Designing a Minibinder Against a DUF4174 Domain Protein, Substitution by Substitution

The target was the DUF4174 domain-containing protein from Cyclobacterium.

Target sequence: MFYLLTLLSLSLMINDPDPTTLKELQWKNRILLIFPGEQTKKLPELAWAEDLEEKLADRDLIYFTLGDSLSGNSDFTFSESYRHTLRKKYAPGCNMGCYVLIGKDGGAKLKKEQARVNWAELFATIDAMPMRIREMKRSENGTRR

Starting minibinder: SDIIREAARVVRRYYDAGLDDPEIYEALKRFLKRRGLDPDEVDEIASLFFEGGNIAEILERAQ

Here is the predicted structure of the unmutated complex.
Amino acid sequence: MFYLLTLLSLSLMINDPDPTTLKELQWKNRILLIFPGEQTKKLPELAWAEDLEEKLADRDLIYFTLGDSLSGNSDFTFSESYRHTLRKKYAPGCNMGCYVLIGKDGGAKLKKEQARVNWAELFATIDAMPMRIREMKRSENGTRR
Amino acid sequence: SDIIREAARVVRRYYDAGLDDPEIYEALKRFLKRRGLDPDEVDEIASLFFEGGNIAEILERAQ
Repeated sequence: MFYLLTLLSLSLMINDPDPTTLKELQWKNRILLIFPGEQTKKLPELAWAEDLEEKLADRDLIYFTLGDSLSGNSDFTFSESYRHTLRKKYAPGCNMGCYVLIGKDGGAKLKKEQARVNWAELFATIDAMPMRIREMKRSENGTRR
Repeated sequence: SDIIREAARVVRRYYDAGLDDPEIYEALKRFLKRRGLDPDEVDEIASLFFEGGNIAEILERAQ
């Protein structure tokens, strides 16, 4: 047994979390799915914003870039076959790159075909949602984040 | 407009009763089905009270 095999096994254990689905995330997270353009093959840019990580976490918002590889702001993963399902369902008509906001109720709330993610618009959309307003009231009055 | 206002009362009643968001969502869907809405209408309207968009715009569009 080589130490190389041991290191490879540890690397596989660290980098192989159980895949999830949108249904398993329902009622826990809001989700932004980010797709490359069919023509451009380019993902929308993740524009930098001040305190972005905190603002995302405050809204339970996780994102996934569904390019050649999967990336995002969480440890959650989708299987390769599930990524194909997501592209088929949400990416059609996405010529220049787009993103789709999925609410905590599992429904698509907003789809934009844009070269850059507009975080301010996304946060304003979420903050107007009745469930978000209730969450903020509960956080103000209780032990929630 | 009538159905949206009735749905709002249902959501408020169950919220005040301490039900959680998934429970209220399912209860609201049952209410809408009893009112004769088809499955797509049920899902669309139920979502408005949780992760829907602008409530004022939705009420303006409601019948």

The structures and the effects on binding alike were computed, taken from a structure prediction model's own assessment of the interface, and nothing here was measured.

1. The first variant was Asp21Tyr + Tyr25Val, both on the binder's second helix. Asp21 lay against the target's Met131 and formed salt bridges with its Arg134 and Arg138, while Tyr25 rested on the target's Trp27 and Asp105. The variant was predicted to bind much more weakly, so the starting design remained the working design. Neither new side chain could be placed reliably. A likely reason is the loss of a negative charge beside two arginines, or of an aromatic ring beside Trp27; the pair does not say which.

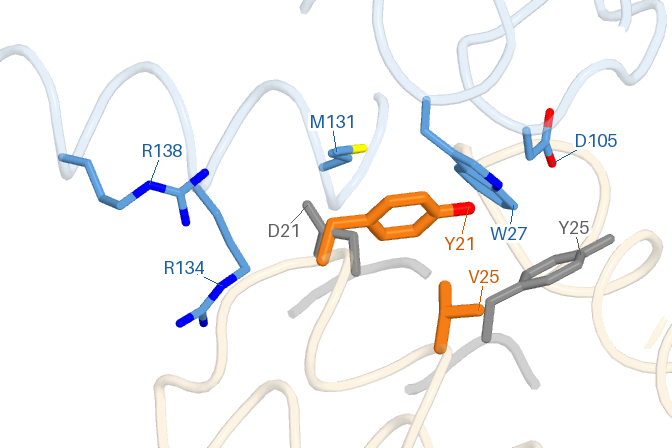
Asp21Tyr + Tyr25Val, with the old side chains in gray, the new ones in orange and the target's Trp27, Asp105, Met131, Arg134 and Arg138 in blue. These views use one predicted model apiece and draw its polar contacts as dashes; the text follows the consensus of the predictions, so the two can differ.

2. Next came Phe50Glu + Glu51Val, neighbors on helix 3. Phe50 packed against the target's Trp27 and Met131 and shared a backbone-to-backbone hydrogen bond with Met131. Glu51 formed a salt bridge with the target's Arg30, hydrogen-bonded to the backbone of Lys104, and touched Gly103, Asp105, Lys109 and Met129 among others. This variant, too, was expected to hurt binding badly, and it was set aside. The model offered no dependable position for either residue. The swap put a charge where a greasy side chain had met Trp27 and took one away opposite Arg30, and either change could plausibly be costly.

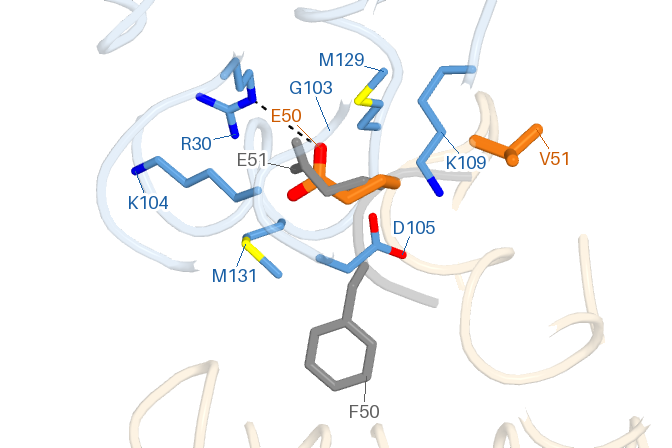
Phe50Glu + Glu51Val, near the target's Arg30, Lys104, Asp105, Lys109 and Met131.

3. The third variant was a single substitution, Leu48Trp, on helix 3. Leu48 sat at the edge of the interface, only grazing the target's Pro130. The variant was predicted to bind more weakly, and the working design stood. Trp48 had no trustworthy placement, so the contacts do not explain the result. The much larger side chain may simply have been hard to fit.

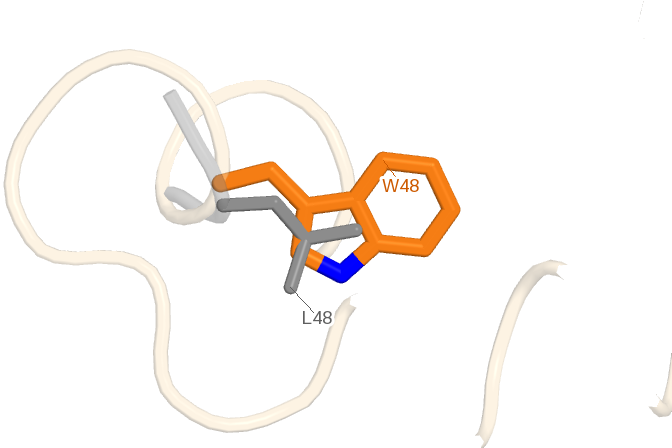
Leu48Trp, with no target residue close enough to be drawn.

4. Then came Ala7Ser + Phe50Met. Ala7, on helix 1, had no steady contact with the target; Phe50 still held Trp27 and Met131. This variant was predicted to bind more tightly and became the working design. Ser7 still touched nothing on the target. Met50 kept Trp27 and the backbone pairing with Met131, though its side chain no longer packed against Met131. Elsewhere, the binder's Tyr15 and the backbone of Leu19 reached the target's Arg138, while Tyr25 let go of Asp105 and Glu51 of Lys104. Methionine is flexible and hydrophobic, which may suit the surface beside Trp27, but the two substitutions were not separated.

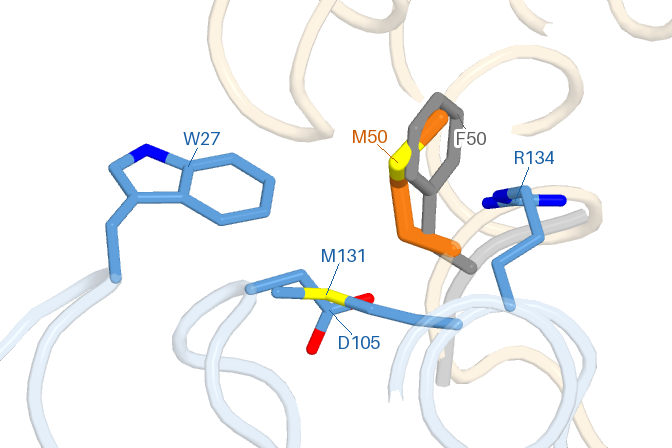
Phe50Met, beside the target's Trp27, Asp105, Met131 and Arg134.

5. The fifth variant was Ile24Tyr + Gly53Trp. Ile24, on helix 2, lightly brushed the target's Arg134 and Arg138. Gly53, in the loop after helix 3, came just within reach of Ala128, Met129 and Pro130. Binding was predicted to be far weaker, and the working design did not change. Neither aromatic residue was placed with confidence. Both were much bulkier than what they replaced, so crowding is a fair guess, at one site or both.

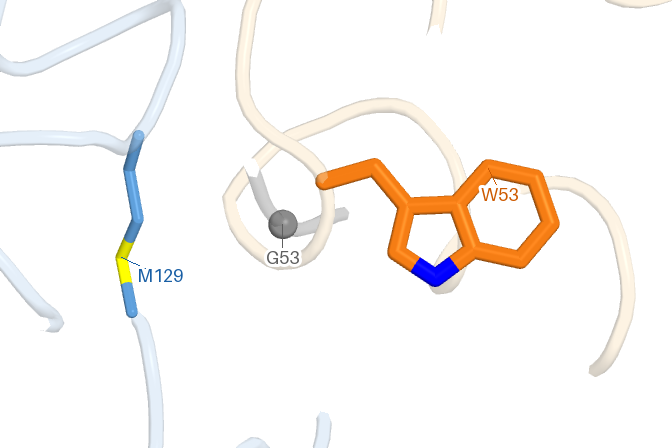
Gly53Trp, near the target's Met129.

6. Pro22Gln + Asn54Asp followed. Pro22, at the start of helix 2, lay against the target's Trp27, and Asn54, in the loop, rested on Ala128. The variant was predicted to bind about as well as the working design, which was kept. Gln22 still covered Trp27, while Asp54 left Ala128 and came only marginally near Ala108. The preserved contact with Trp27 may be why so little changed.

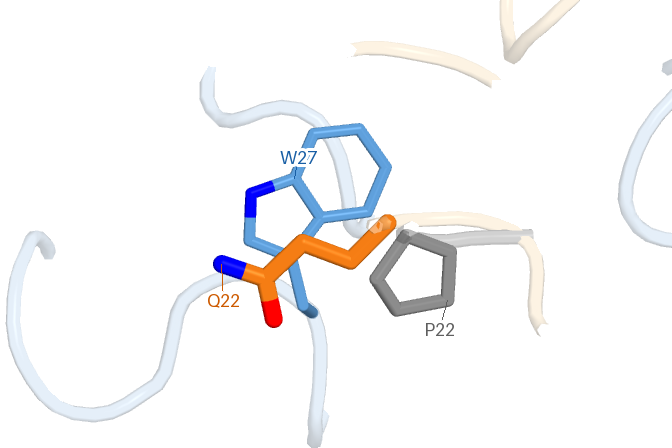
Pro22Gln, against the target's Trp27.

7. Lys33Arg was tried alone, at a helix 2 position with no steady contact with the target. Predicted binding was essentially unchanged, and the working design was retained. Arg33 made no steady contact either. Swapping one positive charge for another away from the interface would be expected to matter little.

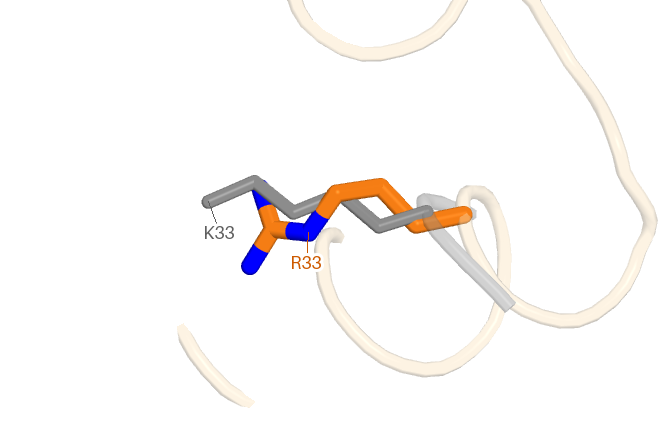
Lys33Arg, with no target residue close enough to be drawn.

8. Ile58Lys, also alone, changed a helix 4 residue that packed against the target's Pro130. The variant was predicted to bind much more tightly, and it became the working design. Lys58 itself made no steady contact with the target. Around it, Glu51 regained Lys104 but lost its backbone hydrogen bond to Lys109, and Lys109 was instead hydrogen-bonded by the backbone of Gly52 and by Asn54. These modest shifts hardly account for so large a gain. A charged side chain may be more at ease than isoleucine if the position is exposed to water.

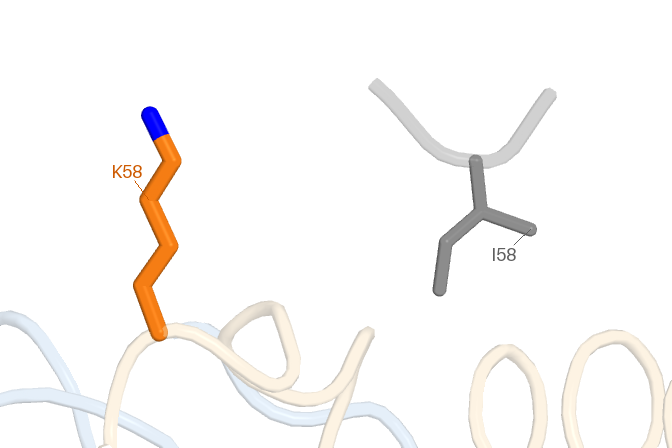
Ile58Lys, with the old binder laid onto the new pose and no target residue close enough to be drawn.

9. Leu19Asp + Glu51Gln came next. The backbone of Leu19, in the loop before helix 2, hydrogen-bonded to the target's Arg138. Glu51 still had its salt bridge with Arg30 and its hydrogen bond to the backbone of Lys104. The variant was expected to hurt binding severely, and it was not carried forward. Neither new residue had a credible position. Glutamine is close to glutamate in size but carries no charge, so it could not have formed the salt bridge with Arg30; how much Asp19 contributed is unknown.

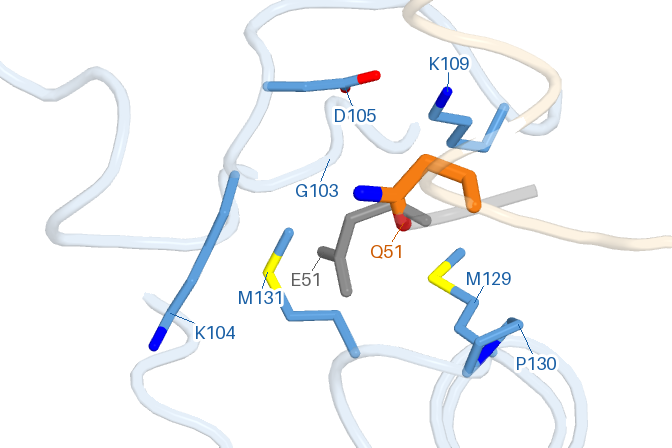
Glu51Gln, near the target's Gly103, Lys104, Asp105, Lys109 and Met131.

10. Gly53Pro was then tested by itself. Gly53 was at most skimming the target's Ala108 and Lys109. Predicted binding was about the same, and the working design stayed as it was. Pro53 packed against Thr125, the binder's Ser47 gained hydrogen bonds to Asp105 and Lys109, and Ile55 settled against Pro130. In exchange, Tyr15 lost Lys137, and the hydrogen bonds from Gly52 and Asn54 to Lys109 disappeared. Gains and losses may roughly have cancelled.

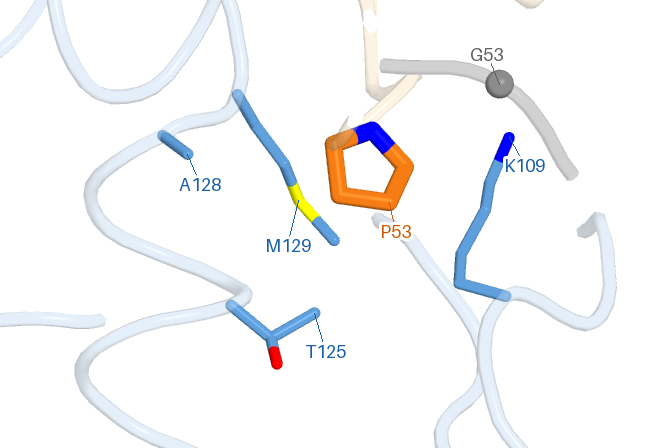
Gly53Pro, with the old binder laid onto the new pose, near the target's Lys109, Thr125, Ala128 and Met129.

11. Glu51Ile tested position 51 alone. The glutamate's contacts were as before, centered on the salt bridge with the target's Arg30. The variant was predicted to bind far more weakly, and the working design held. No reliable placement emerged for Ile51. An uncharged, greasy side chain cannot pair with Arg30, which probably explains much of the loss.

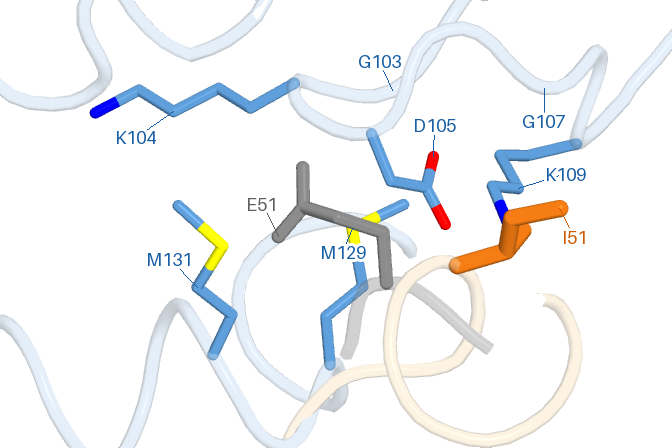
Glu51Ile, with the variant laid onto the earlier design's pose, near the target's Gly103, Lys104, Asp105, Lys109 and Met131.

12. The next variant was Phe49Trp + Asn54Gln. The backbone of Phe49, on helix 3, hydrogen-bonded to the target's Arg134, and Asn54 hydrogen-bonded to Lys109. Binding was predicted to be weaker, and the working design was kept. Trp49 retained its backbone bond and added Pro130, while Gln54 gave up Lys109 for Gly107. Ser47 gained hydrogen bonds to Asp105 and Lys109, and the backbone bond to Lys109 passed from Gly52 to Gly53. With so many contacts gained, the list does not explain the decline.

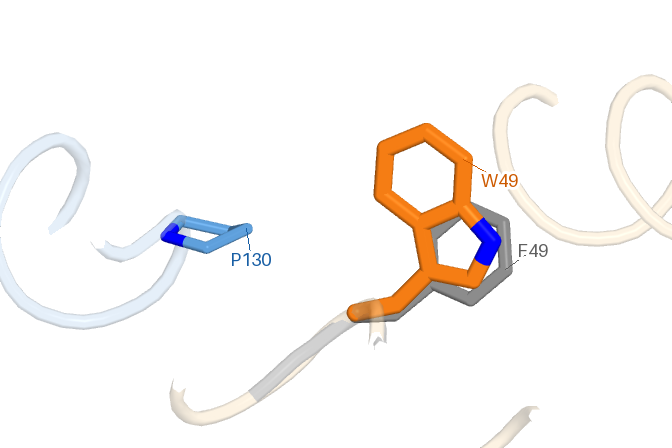
Phe49Trp, near the target's Pro130.

13. Tyr25Trp + Glu60Leu followed. Tyr25 packed against the target's Trp27, and Glu60, on helix 4, had no steady contact. This variant was also expected to hurt, and it went no further. Trp25 stayed on Trp27, and Leu60 found Tyr90 and Lys111. The binder's Ala56 took over the backbone pairing with Ala108 from Ile55, and Tyr15 lost Lys137. New contacts did not bring better predicted binding, and their list gives no clear reason.

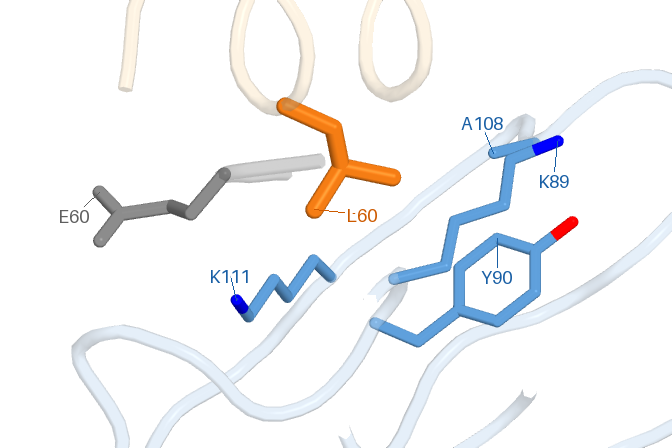
Glu60Leu, with the old binder laid onto the new pose, near the target's Lys89, Tyr90, Ala108 and Lys111.

14. Ile24Val + Gly53Pro brought proline back with a partner. Ile24 only skirted the target's Arg134 and Arg138, and Gly53 was close to Ala108 and Lys109 without packing there. The variant was predicted to bind much more tightly and became the working design. The binder shifted on the target: Pro53 packed against Thr125 and Met129, Asp21 against Trp27, and Ser47 hydrogen-bonded to Asp105 and Lys109. Val24 made no steady contact, and Tyr15 and Leu19 both lost Arg138. Proline alone had made no difference, so the smaller valine, or the combination, may matter; valine was never tested alone.

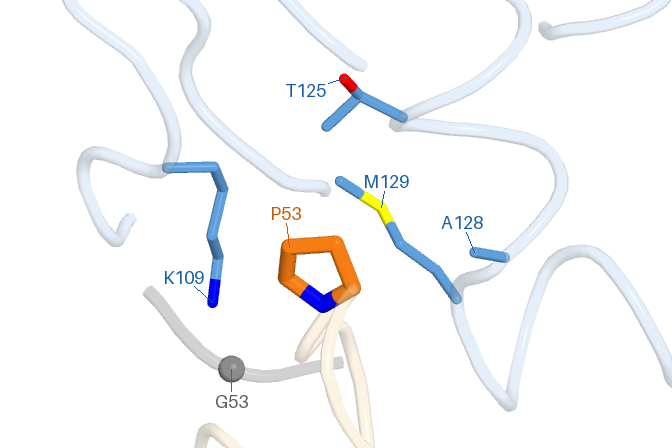
Gly53Pro, with the old binder laid onto the new pose, near the target's Lys109, Thr125, Ala128 and Met129.

15. Met50Phe + Pro53Gly reversed two earlier changes. Met50 packed against the target's Trp27 and Met131 and kept its backbone pairing with Met131; Pro53 lay on Thr125 and Met129. The variant was predicted to bind far more weakly, and the working design remained. Phe50 kept Trp27 and the backbone pairing but lost its packing on Met131, and Gly53 merely neared Lys109. The pose moved, costing Ser47 both hydrogen bonds and Ile55 its contact with Pro130. Asp21 regained a salt bridge with Arg138 but also came close to the target's Glu135, a like charge that may have been unfavorable.

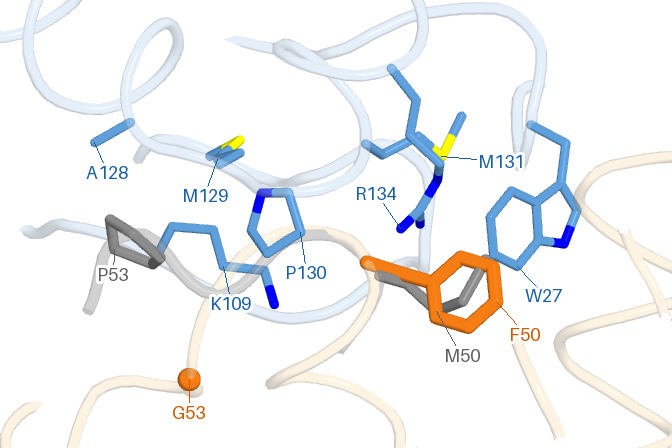
Met50Phe + Pro53Gly, near the target's Trp27, Lys109, Met129, Met131 and Arg134.

16. Leu48Tyr + Ile55Val came next. Leu48 was still at the fringe near the target's Pro130, and Ile55, on helix 4, packed against that same proline. Binding was predicted to be weaker, and the variant was dropped. Tyr48 stayed at the fringe. Val55 moved to Ala108, Lys109 and Leu110, with a backbone pairing to Ala108, while Pro53 lost Thr125 and Ser47 lost Lys109. Valine is smaller than isoleucine and may have filled the space by Pro130 less well, though Tyr48 could equally be responsible.

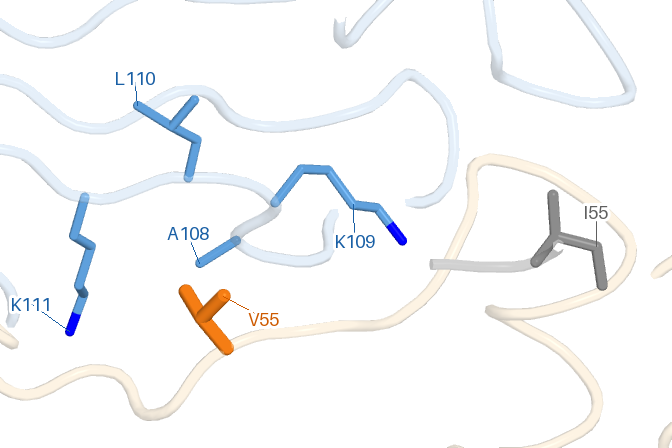
Ile55Val, with the old binder laid onto the new pose, near the target's Ala108, Lys109, Leu110 and Lys111.

17. Glu51Met returned to position 51 alone. Glu51 held its salt bridge with the target's Arg30, its hydrogen bond to the backbone of Lys104, and a backbone hydrogen bond to Lys109. The variant was expected to hurt binding greatly, and the working design was unchanged. Met51 had no confident position. Methionine offers length but no charge, which again points to the pairing with Arg30.

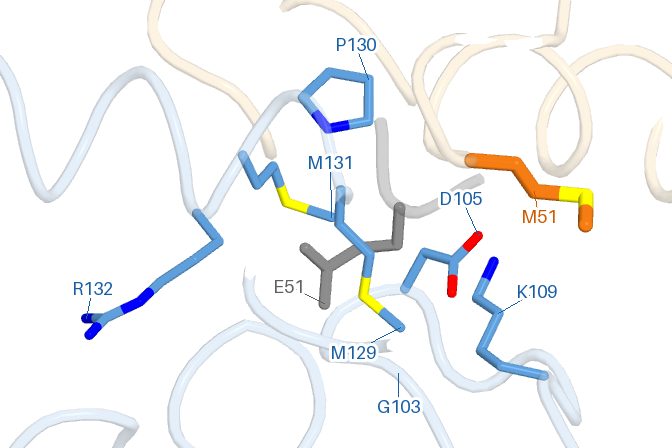
Glu51Met, near the target's Gly103, Asp105, Lys109, Met129 and Met131.

18. The last variant was Met50Phe + Gly52Asp. Met50 packed against the target's Trp27 and Met131, and Gly52, in the loop, lay loosely near Lys109, Ala128, Met129 and Pro130. It was predicted to bind much more weakly, and it was rejected. Phe50 kept Trp27 and the backbone pairing but not the packing on Met131, and Asp52 stayed on the margins. Tyr15 gained a hydrogen bond to Arg134, Asp21 a salt bridge with Arg138, and Tyr25 contact with Asp105. Those gains did not rescue the prediction; the lost packing on Met131 may have contributed.

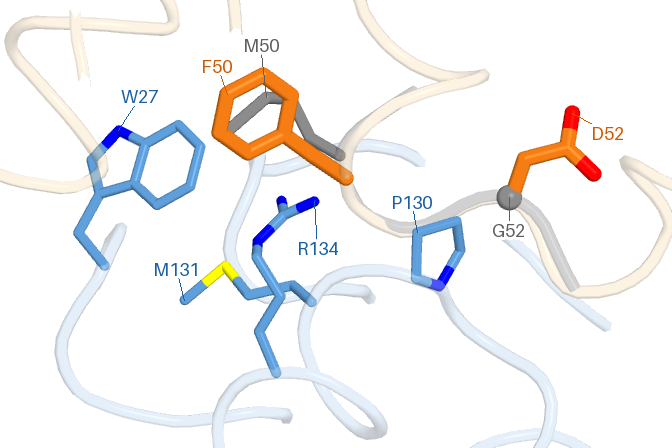
Met50Phe + Gly52Asp, near the target's Trp27, Pro130, Met131 and Arg134.

The overall best was therefore the variant from the fourteenth trial, which carried Ala7Ser, Ile24Val, Phe50Met, Gly53Pro and Ile58Lys and was predicted to bind much more tightly than the start.

Final design: SDIIRESARVVRRYYDAGLDDPEVYEALKRFLKRRGLDPDEVDEIASLFMEGPNIAEKLERAQ

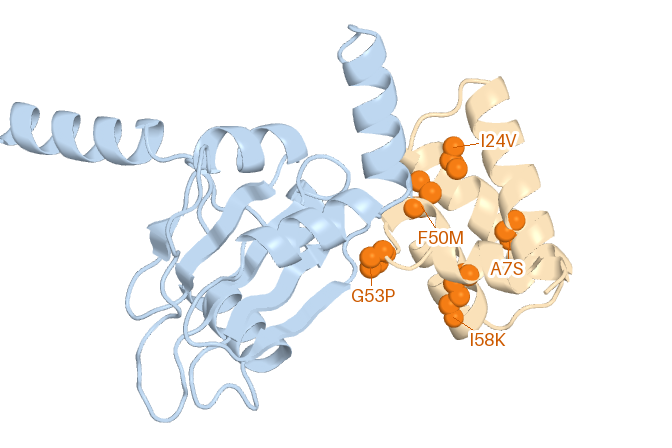
The whole final complex, with the target in pale blue, the binder in pale orange and the side chains that differ from the start as orange spheres.

What did this target want from a binder? The clearest lesson was at position 51, where the predictions favored glutamate, facing the target's Arg30 and the backbone of Lys104. Isoleucine and methionine each failed there alone, and valine and glutamine failed in pairs, so a neutral side chain is best avoided. Around the target's Trp27 and Met131, the predictions favored a flexible hydrophobic residue at position 50. Methionine came out ahead of phenylalanine each time the two were compared, though always alongside another change. Tyr25 also covered Trp27, and both replacements fared worse, again in pairs; position 22 tolerated glutamine.

In the loop, proline at position 53 reached Thr125 and Met129, but it was favored only together with Val24, and the bulky pair Tyr24 and Trp53 was not. Lysine at position 58 was strongly favored on its own, a reminder that touching the target is not always worth a greasy side chain. Leucine at position 48 was preferred to tryptophan, and isoleucine at 55 possibly to valine. Above all, adding contacts was no guarantee: several variants gained them and were still predicted to bind more weakly.